# Editing a helical minibinder against a DUF4382 protein

The starting design was a 74-residue helical minibinder set against a DUF4382 domain-containing protein from Flavobacteriaceae, possibly one domain of a longer chain. Every structure and binding change described here is a computer prediction rather than an observation.

Target sequence: MFLKKLMFSSILLCASLCCPEEDIEDCSLVNCVAVDNSIYITFVDNTSGENLITDGTYDATQIEIVDLDSNPVNFELQKDFENEDTLVVDLQNTTIGNQDYRILLGDTVSFNFTLTTFSGAGSICCGPYTGIDNASLTGIEGEFVNQGTLPIAITVFIL

Starting binder: SEEAREVFRRVMLAFQQLQRAQRQGKNLEEEQYQKLEEILKSAGRQDLLEEYRKAVEEGKAPLNFRESLQKMNR

This is the structural model for those sequences.
């Protein structure tokens, strides 16, 4: 009993040392996810859960996004699988580090989304990715969906 | 590939719908459930829908998408 536990510990150590860094010989067999450095934002009523762009409460002309330097940030609206509107910000050749975006919706809703990113090595076949160190909302309640990397989906709950 | 990107986008947005429903205490309607199941099956991630169902039955906190999705192939 006791000797078998010691052997298992030794085997685990050997397994760690025997794991080569990479054993991929043919990258054509790897289906890499194309780079998507986008932020997806959905605006919902906190009580009803209705999408406030889709139901017509707000439209695209009532959305403004600015960065820390007060430069306007481009966005577009896309449909999800339920045919509801999602705001998409494509960061393109990603700004790495600390980013702060102010989002305005209509005359009365204003909040900040803070994002801290880094460049991750990725894999030999698929290359680097944009990792997320931190993501937070200030001035509104919301939830995030991500894998610790971009893209990130955000739901904001409008009171 | 662009196809893999679109599948991942659909899974991400599908999981966002699950969180939204859980926050509101709403049961999924049959049509919504079928659509989410089709999306998650197409990505090989029906396990995420089963995790959602189990979490609701056990009265647990909303799903942590980051942990659940880390098992998804990139």
């Amino acid at each position: 009993m006791f000797l078998k536990k010691l052997m298992f510990s030794s085997i685990l150590l050997c397994a760690s040392l025997c794991c080569p860094e990479e054993d991929i010989e043919d990258c054509s067999l790897v289906n890499c996810v194309a780079v998507d450095n986008s932020i997806y934002i959905t605006f919902v009523d906190n009580t009803s859960g209705e999408n406030l762009i889709t139901d017509g409460t707000y439209d695209a002309t009532q959305i403004e996004i600015v960065d820390l330097d007060s430069n306007p940030v481009n966005f577009e609206l896309q449909k999800d699988f339920e045919n509801e509107d999602t705001l998409v910000v494509d960061l393109q050749n990603t700004t790495i580090g600390n980013q702060d975006y102010r989002i305005l919706l209509g005359d009365t809703v204003s909040f900040n989304f803070t994002l801290t990113t880094f460049s991750g090595a990725g894999s030999i076949c698929c290359g680097p990715y944009t990792g997320i160190d931190n993501a937070s909302l200030t001035g509104i309640e919301g939830e995030f969906v991500n894998q610790g990397t971009l893209p990130i989906a955000i739901t904001v709950f409008i009171l | 590939s662009e196809e893999a990107r679109e599948v991942f986008r659909r899974v991400m947005l599908a999981f966002q719908q699950l969180q939204r429903a859980q926050r509101q205490g709403k049961n999924l309607e049959e049509e919504q459930y079928q659509k989410l199941e089709e999306i998650l099956k197409s990505a090989g991630r029906q396990d995420l829908l089963e995790e959602y169902r189990k979490a609701v039955e056990e009265g647990k906190a909303p799903l942590n998408f980051r942990e659940s999705l880390q098992k998804m192939n990139r």

The binder's first helix lay across the target's strands, reaching from the loop around Val33 to the region of Glu84 and Phe157. Its second helix met the target's Phe81, and its fourth sat by the target's Gln147.

A script chose the edits, and each candidate was compared with the template, the best design up to that point. Below, edited residues belong to the binder and their contact partners to the target.

## Gln19Leu and Arg74Gln

The first candidate had leucine in place of Gln19, which grazed Glu143, Phe144 and Val145, and glutamine in place of Arg74, which brushed Gln147. Computed binding went down. The complex could not be modelled with confidence, leaving no contacts to explain the drop.

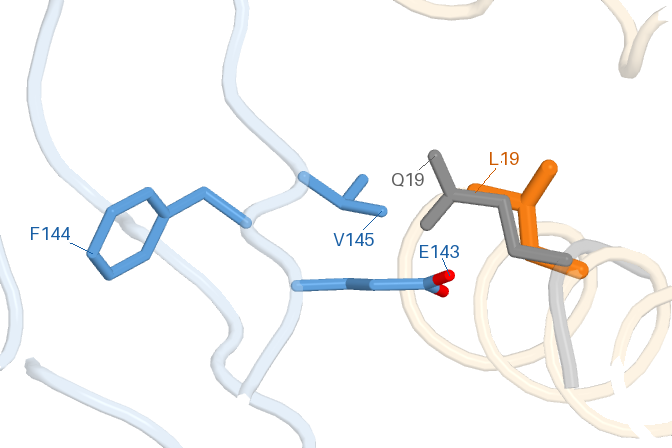
Gln19Leu beside Glu143, Phe144 and Val145, with the old side chain gray, the new one orange and target residues blue. The close-ups each come from a single predicted structure, whose polar contacts are dashed; a bond that most other predictions lack is treated as absent in the text.

## Ala14Met, Gln17Arg and Gln70Glu

Methionine went in place of Ala14, arginine in place of Gln17, and glutamate in place of Gln70. Ala14 and Gln17 had rested on Phe81, with Gln17 also hydrogen-bonded to Asp80, while Gln70 had no stable partner.

Computed binding went up sharply, and this became the template. Met14 stayed on Phe81, and Arg17 formed salt bridges with Asp80 and Glu84. Glu70 settled against Asn31, Cys32, Val33 and Cys126, hydrogen-bonding to the loop's backbone. A positive charge among acidic residues and a new grip on the loop could both have helped, but their shares cannot be separated.

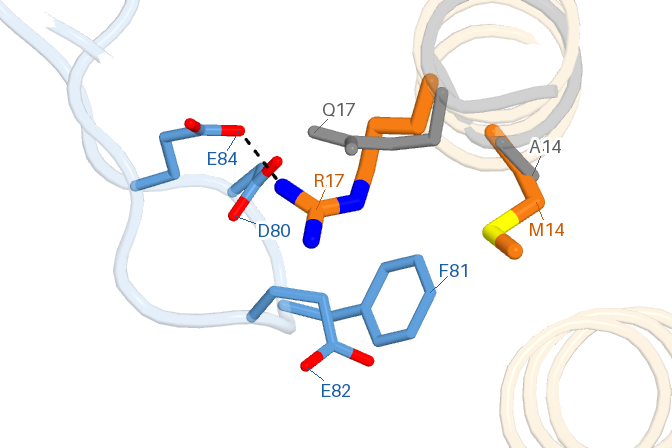
Gln17Arg and Ala14Met with the target's Asp80, Phe81, Glu82 and Glu84.

## Lys35Pro, Phe65Leu and Arg66Lys

This candidate had proline in place of Lys35, leucine in place of Phe65, and lysine in place of Arg66. Lys35 had a salt bridge to Glu82, Phe65 lay against Gln147, and Arg66 hydrogen-bonded to Thr149 and the Leu150 backbone.

Computed binding went down. Pro35 lost contact, Leu65 only skimmed Gln147, and Lys66 leaned on Gln147 without arginine's hydrogen bonds. Any of these losses might have mattered, as might proline's tendency to disrupt helices.

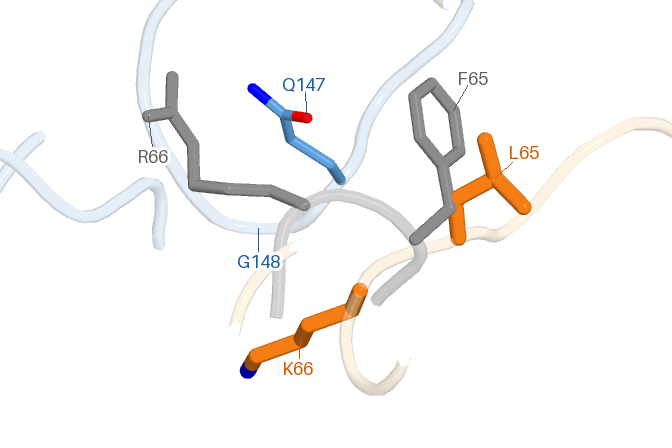
Arg66Lys and Phe65Leu near the target's Gln147 and Gly148, with the old binder overlaid on the new pose.

## Met72Tyr

Tyrosine went in place of Met72, a loop residue touching Asn31. Computed binding held about level, so the template stayed. Tyr72 found no lasting partner, suggesting that the old contact contributed little.

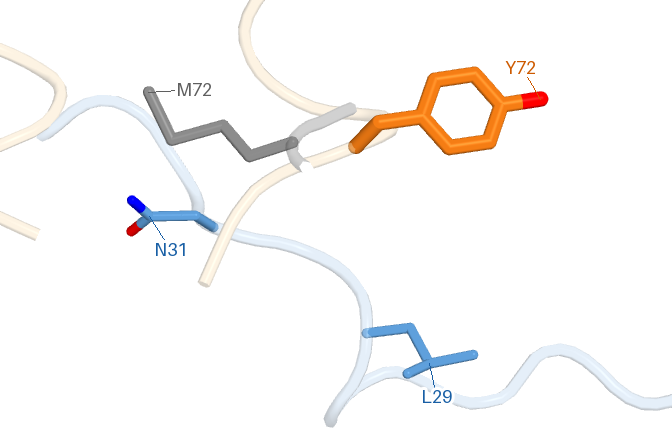
Met72Tyr near the target's Leu29 and Asn31.

## Val56Ile

In the third helix, isoleucine went in place of Val56, which had no regular contact with the target. Computed binding barely moved, and the edit was set aside. Ile56 was also clear of the interface, probably too distant to matter.

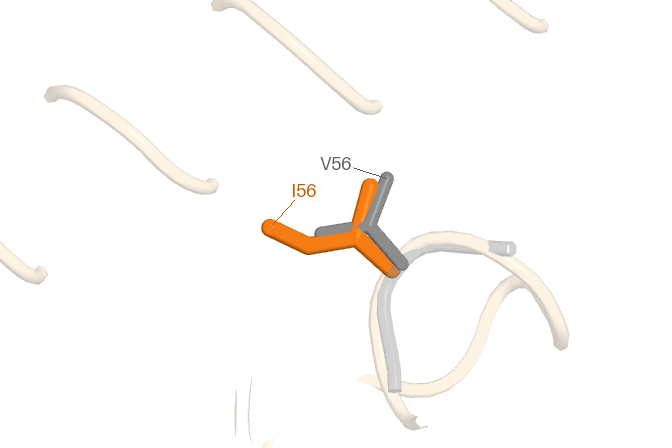
Val56Ile, with no target residue close enough to draw.

## Leu13Phe

Phenylalanine in place of Leu13 altered a first-helix position that rested on Tyr40. Computed binding went up, making this the template. Phe13 kept Tyr40 and also reached Asp80 and Phe81. Its broad ring likely filled the space between the target's aromatic side chains better than leucine had.

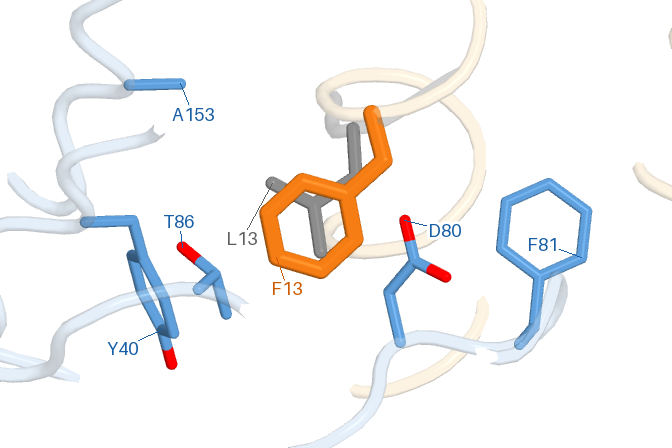
Leu13Phe among the target's Tyr40, Asp80, Phe81, Thr86 and Ala153.

## Ile39Gln

Next came glutamine in place of Ile39, which met Phe81 from the second helix. Computed binding went down steeply. Gln39 no longer held that contact, and a polar amide was presumably a poor substitute for hydrocarbon against an aromatic ring.

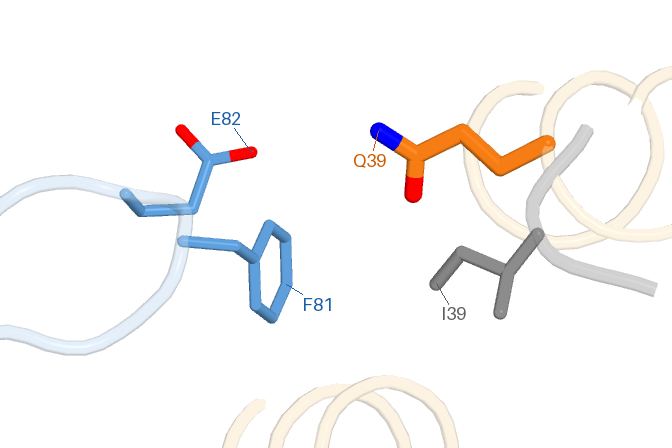
Ile39Gln by the target's Phe81 and Glu82, with the old binder overlaid on the new pose.

## Arg20Lys and Arg74Glu

Lysine went in place of Arg20, which touched Val44, hydrogen-bonded to the Gly49 backbone and paired with Glu84. Glutamate went in place of Arg74, which had no stable partner.

Computed binding went down by a wide margin. Lys20 kept only the Gly49 bond, and the binder's Arg17 also lost its salt bridge to Glu84. Arginine's longer, forked side chain may be needed to span these partners, although Glu74, still unattached, could have hurt by adding negative charge near an acidic target.

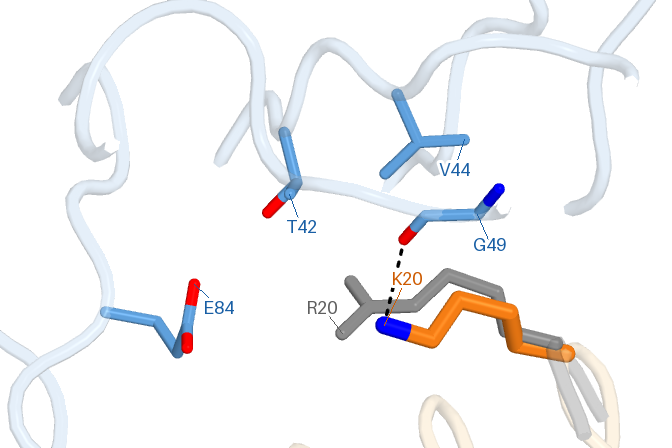
Arg20Lys with the target's Thr42, Val44, Gly49 and Glu84.

## Arg5Ile

Isoleucine went in place of Arg5, which lay along Val33, Ala34 and Asp36. Computed binding was essentially unchanged, and the template stood. Ile5 touched the same residues, so packing seemed to matter more than charge here.

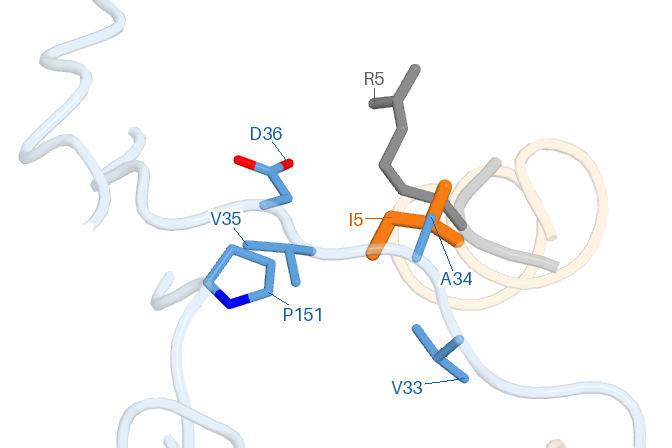
Arg5Ile beside the target's Val33 through Asp36 and Pro151.

## Ala4Ile and Gln19Leu

This candidate had isoleucine in place of Ala4, which touched Val33, and leucine in place of Gln19, by now hydrogen-bonded to the Phe144 backbone.

Computed binding went up, and both edits entered the template. Ile4 covered Asn31 as well as Val33, while Leu19 merely brushed Glu143. Fuller packing on the loop is a plausible cause, though neither edit was tested alone. Leu19 had also appeared in the first candidate, so its own effect remained unclear.

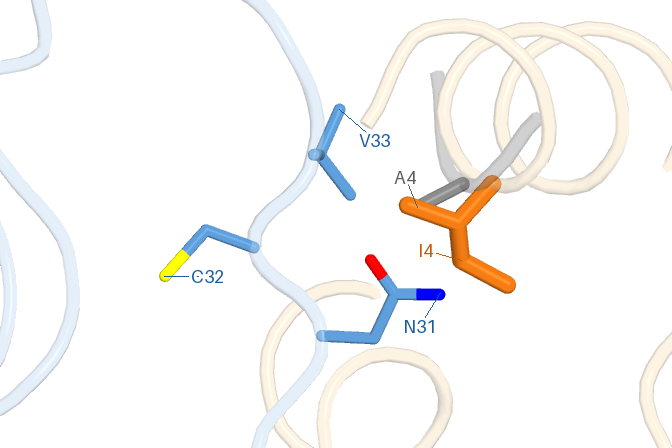
Ala4Ile against the target's Asn31, Cys32 and Val33.

## Ile4His, Phe13Met and Pro62Ser

Histidine went in place of Ile4, methionine in place of Phe13, and serine in place of Pro62. Ile4 had covered Asn31 and Val33, Phe13 had spanned Tyr40, Asp80 and Phe81, and Pro62's backbone had bonded to Gln147.

Computed binding went down heavily. His4 hydrogen-bonded to Asn31 but left Val33, Met13 retained only Tyr40, and Ser62 bonded to the Asn146 backbone instead. The new polar contacts apparently failed to offset the lost packing, though no single edit can be blamed.

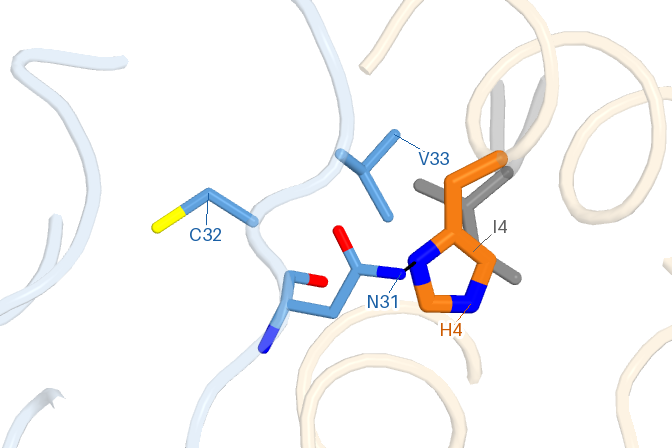
Ile4His by the target's Asn31, Cys32 and Val33.

## Arg10Tyr and Lys26Gln

Tyrosine in place of Arg10, which leaned on Phe81, came with glutamine in place of Lys26, which hydrogen-bonded to the Ser48 backbone.

Computed binding went down a long way. Tyr10 still touched Phe81, but the binder's Ile39 no longer did, and Gln26 lost Ser48. Crowding around Phe81, the missing hydrogen bond or the reduced positive charge could each have contributed.

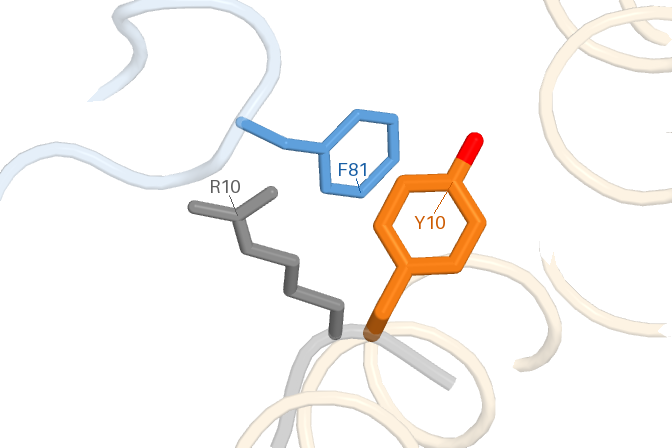
Arg10Tyr next to the target's Phe81.

## Phe65Tyr

Tyrosine went in place of Phe65, which lay on Val145 and Gln147 and bonded to the latter through its backbone. Computed binding stayed about the same, and phenylalanine was retained. Tyr65 lay on the same residues without the hydrogen bond, suggesting that either ring suits this spot.

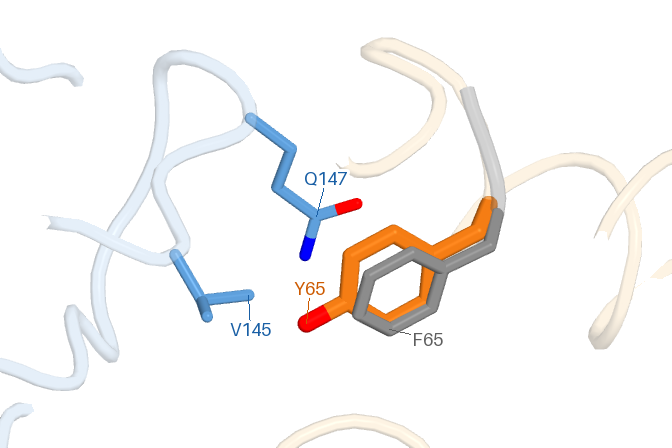
Phe65Tyr with the target's Val145 and Gln147.

## Met12Ser

Serine went in place of Met12, which nestled among Tyr40, Val145, Pro151 and Ala153. Computed binding went down drastically, and no reliable bound arrangement emerged. A small polar residue would probably leave this central hydrophobic patch unfilled.

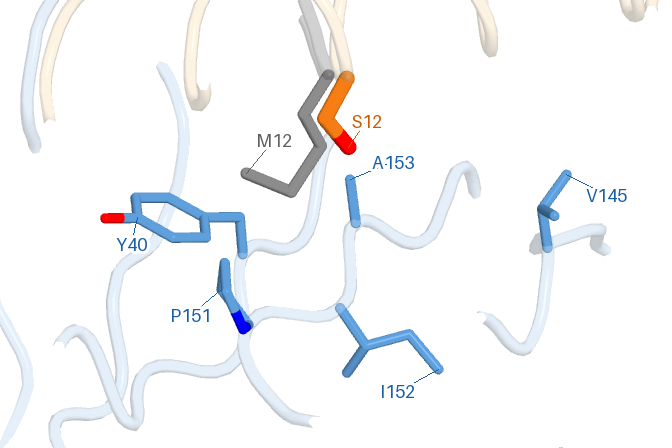
Met12Ser amid the target's Tyr40, Val145, Pro151, Ile152 and Ala153.

## Glu70Tyr

Tyrosine went in place of Glu70, which sat against Asn31, Cys32, Val33 and Cys126 and hydrogen-bonded to Tyr129 and the loop's backbone. Computed binding went down. Tyr70 made no sustained contact, perhaps because a bulky ring could not reproduce the carboxylate's hydrogen bonds.

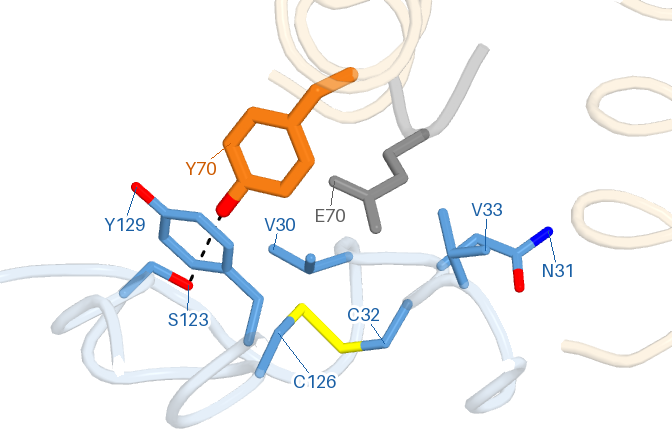
Glu70Tyr near the target's Val30 through Val33, Ser123, Cys126 and Tyr129.

## Glu2Asp and Glu70Leu

Aspartate in place of Glu2, which grazed Ala34, was paired with leucine in place of Glu70, which held the Asn31 loop and Tyr129.

Computed binding went down markedly. Asp2 still grazed Ala34, but Leu70 came away from the target, and the binder's Arg66 lost its bonds to Thr149 and Leu150. Given the tyrosine result, losing glutamate was the likelier cause.

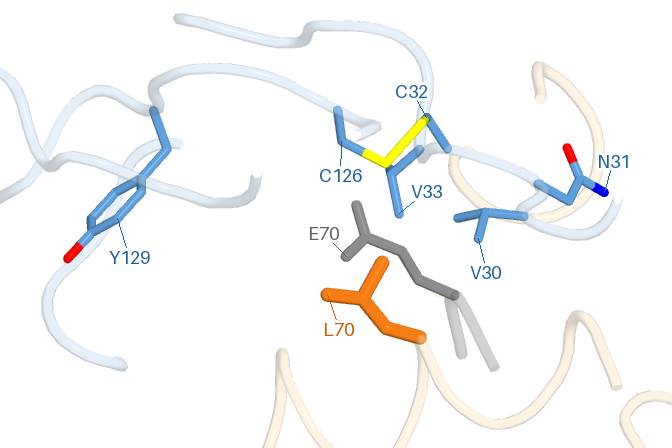
Glu70Leu near the target's Val30 through Val33, Cys126 and Tyr129.

## The resulting design

The best design was the template that emerged from Ala4Ile and Gln19Leu, which also carried Leu13Phe, Ala14Met, Gln17Arg and Gln70Glu. Its computed binding was far above that of the start, and its interface was modelled with confidence.

Final binder: SEEIREVFRRVMFMFQRLLRAQRQGKNLEEEQYQKLEEILKSAGRQDLLEEYRKAVEEGKAPLNFRESLEKMNR

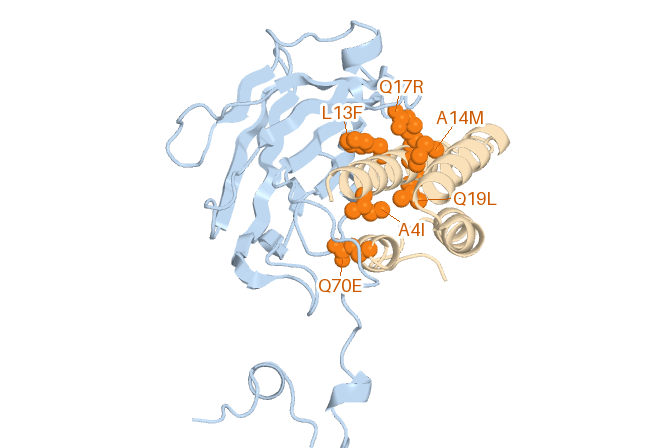
The whole final complex, with the target pale blue, the binder pale orange and side chains that differ from the start as orange spheres.

## What this target wants from a binder

The predictions favor a hydrophobic center: methionine at binder position 12 against the target's Tyr40, Val145, Pro151 and Ala153, an aromatic ring at 13 between Tyr40 and Phe81, and isoleucine at 39 against Phe81. Polar replacements at 12 and 39 were among the costliest edits.

Around that center, they favor arginines at binder positions 17 and 20 facing the target's Asp80 and Glu84, with glutamate at 70 and a branched hydrophobic residue at 4 holding the target's Asn31–Val33 loop. The evidence for 4, 17 and 20 came only from combined edits, as did the case for keeping the binder's Lys26, Lys35 and Arg66.

Binder positions 5, 56, 65 and 72 tolerated their single edits without a predicted gain. The changes to avoid, by these predictions, are shrinking the hydrophobic center, making it polar, and trading Glu70's hydrogen bonds for hydrophobic bulk.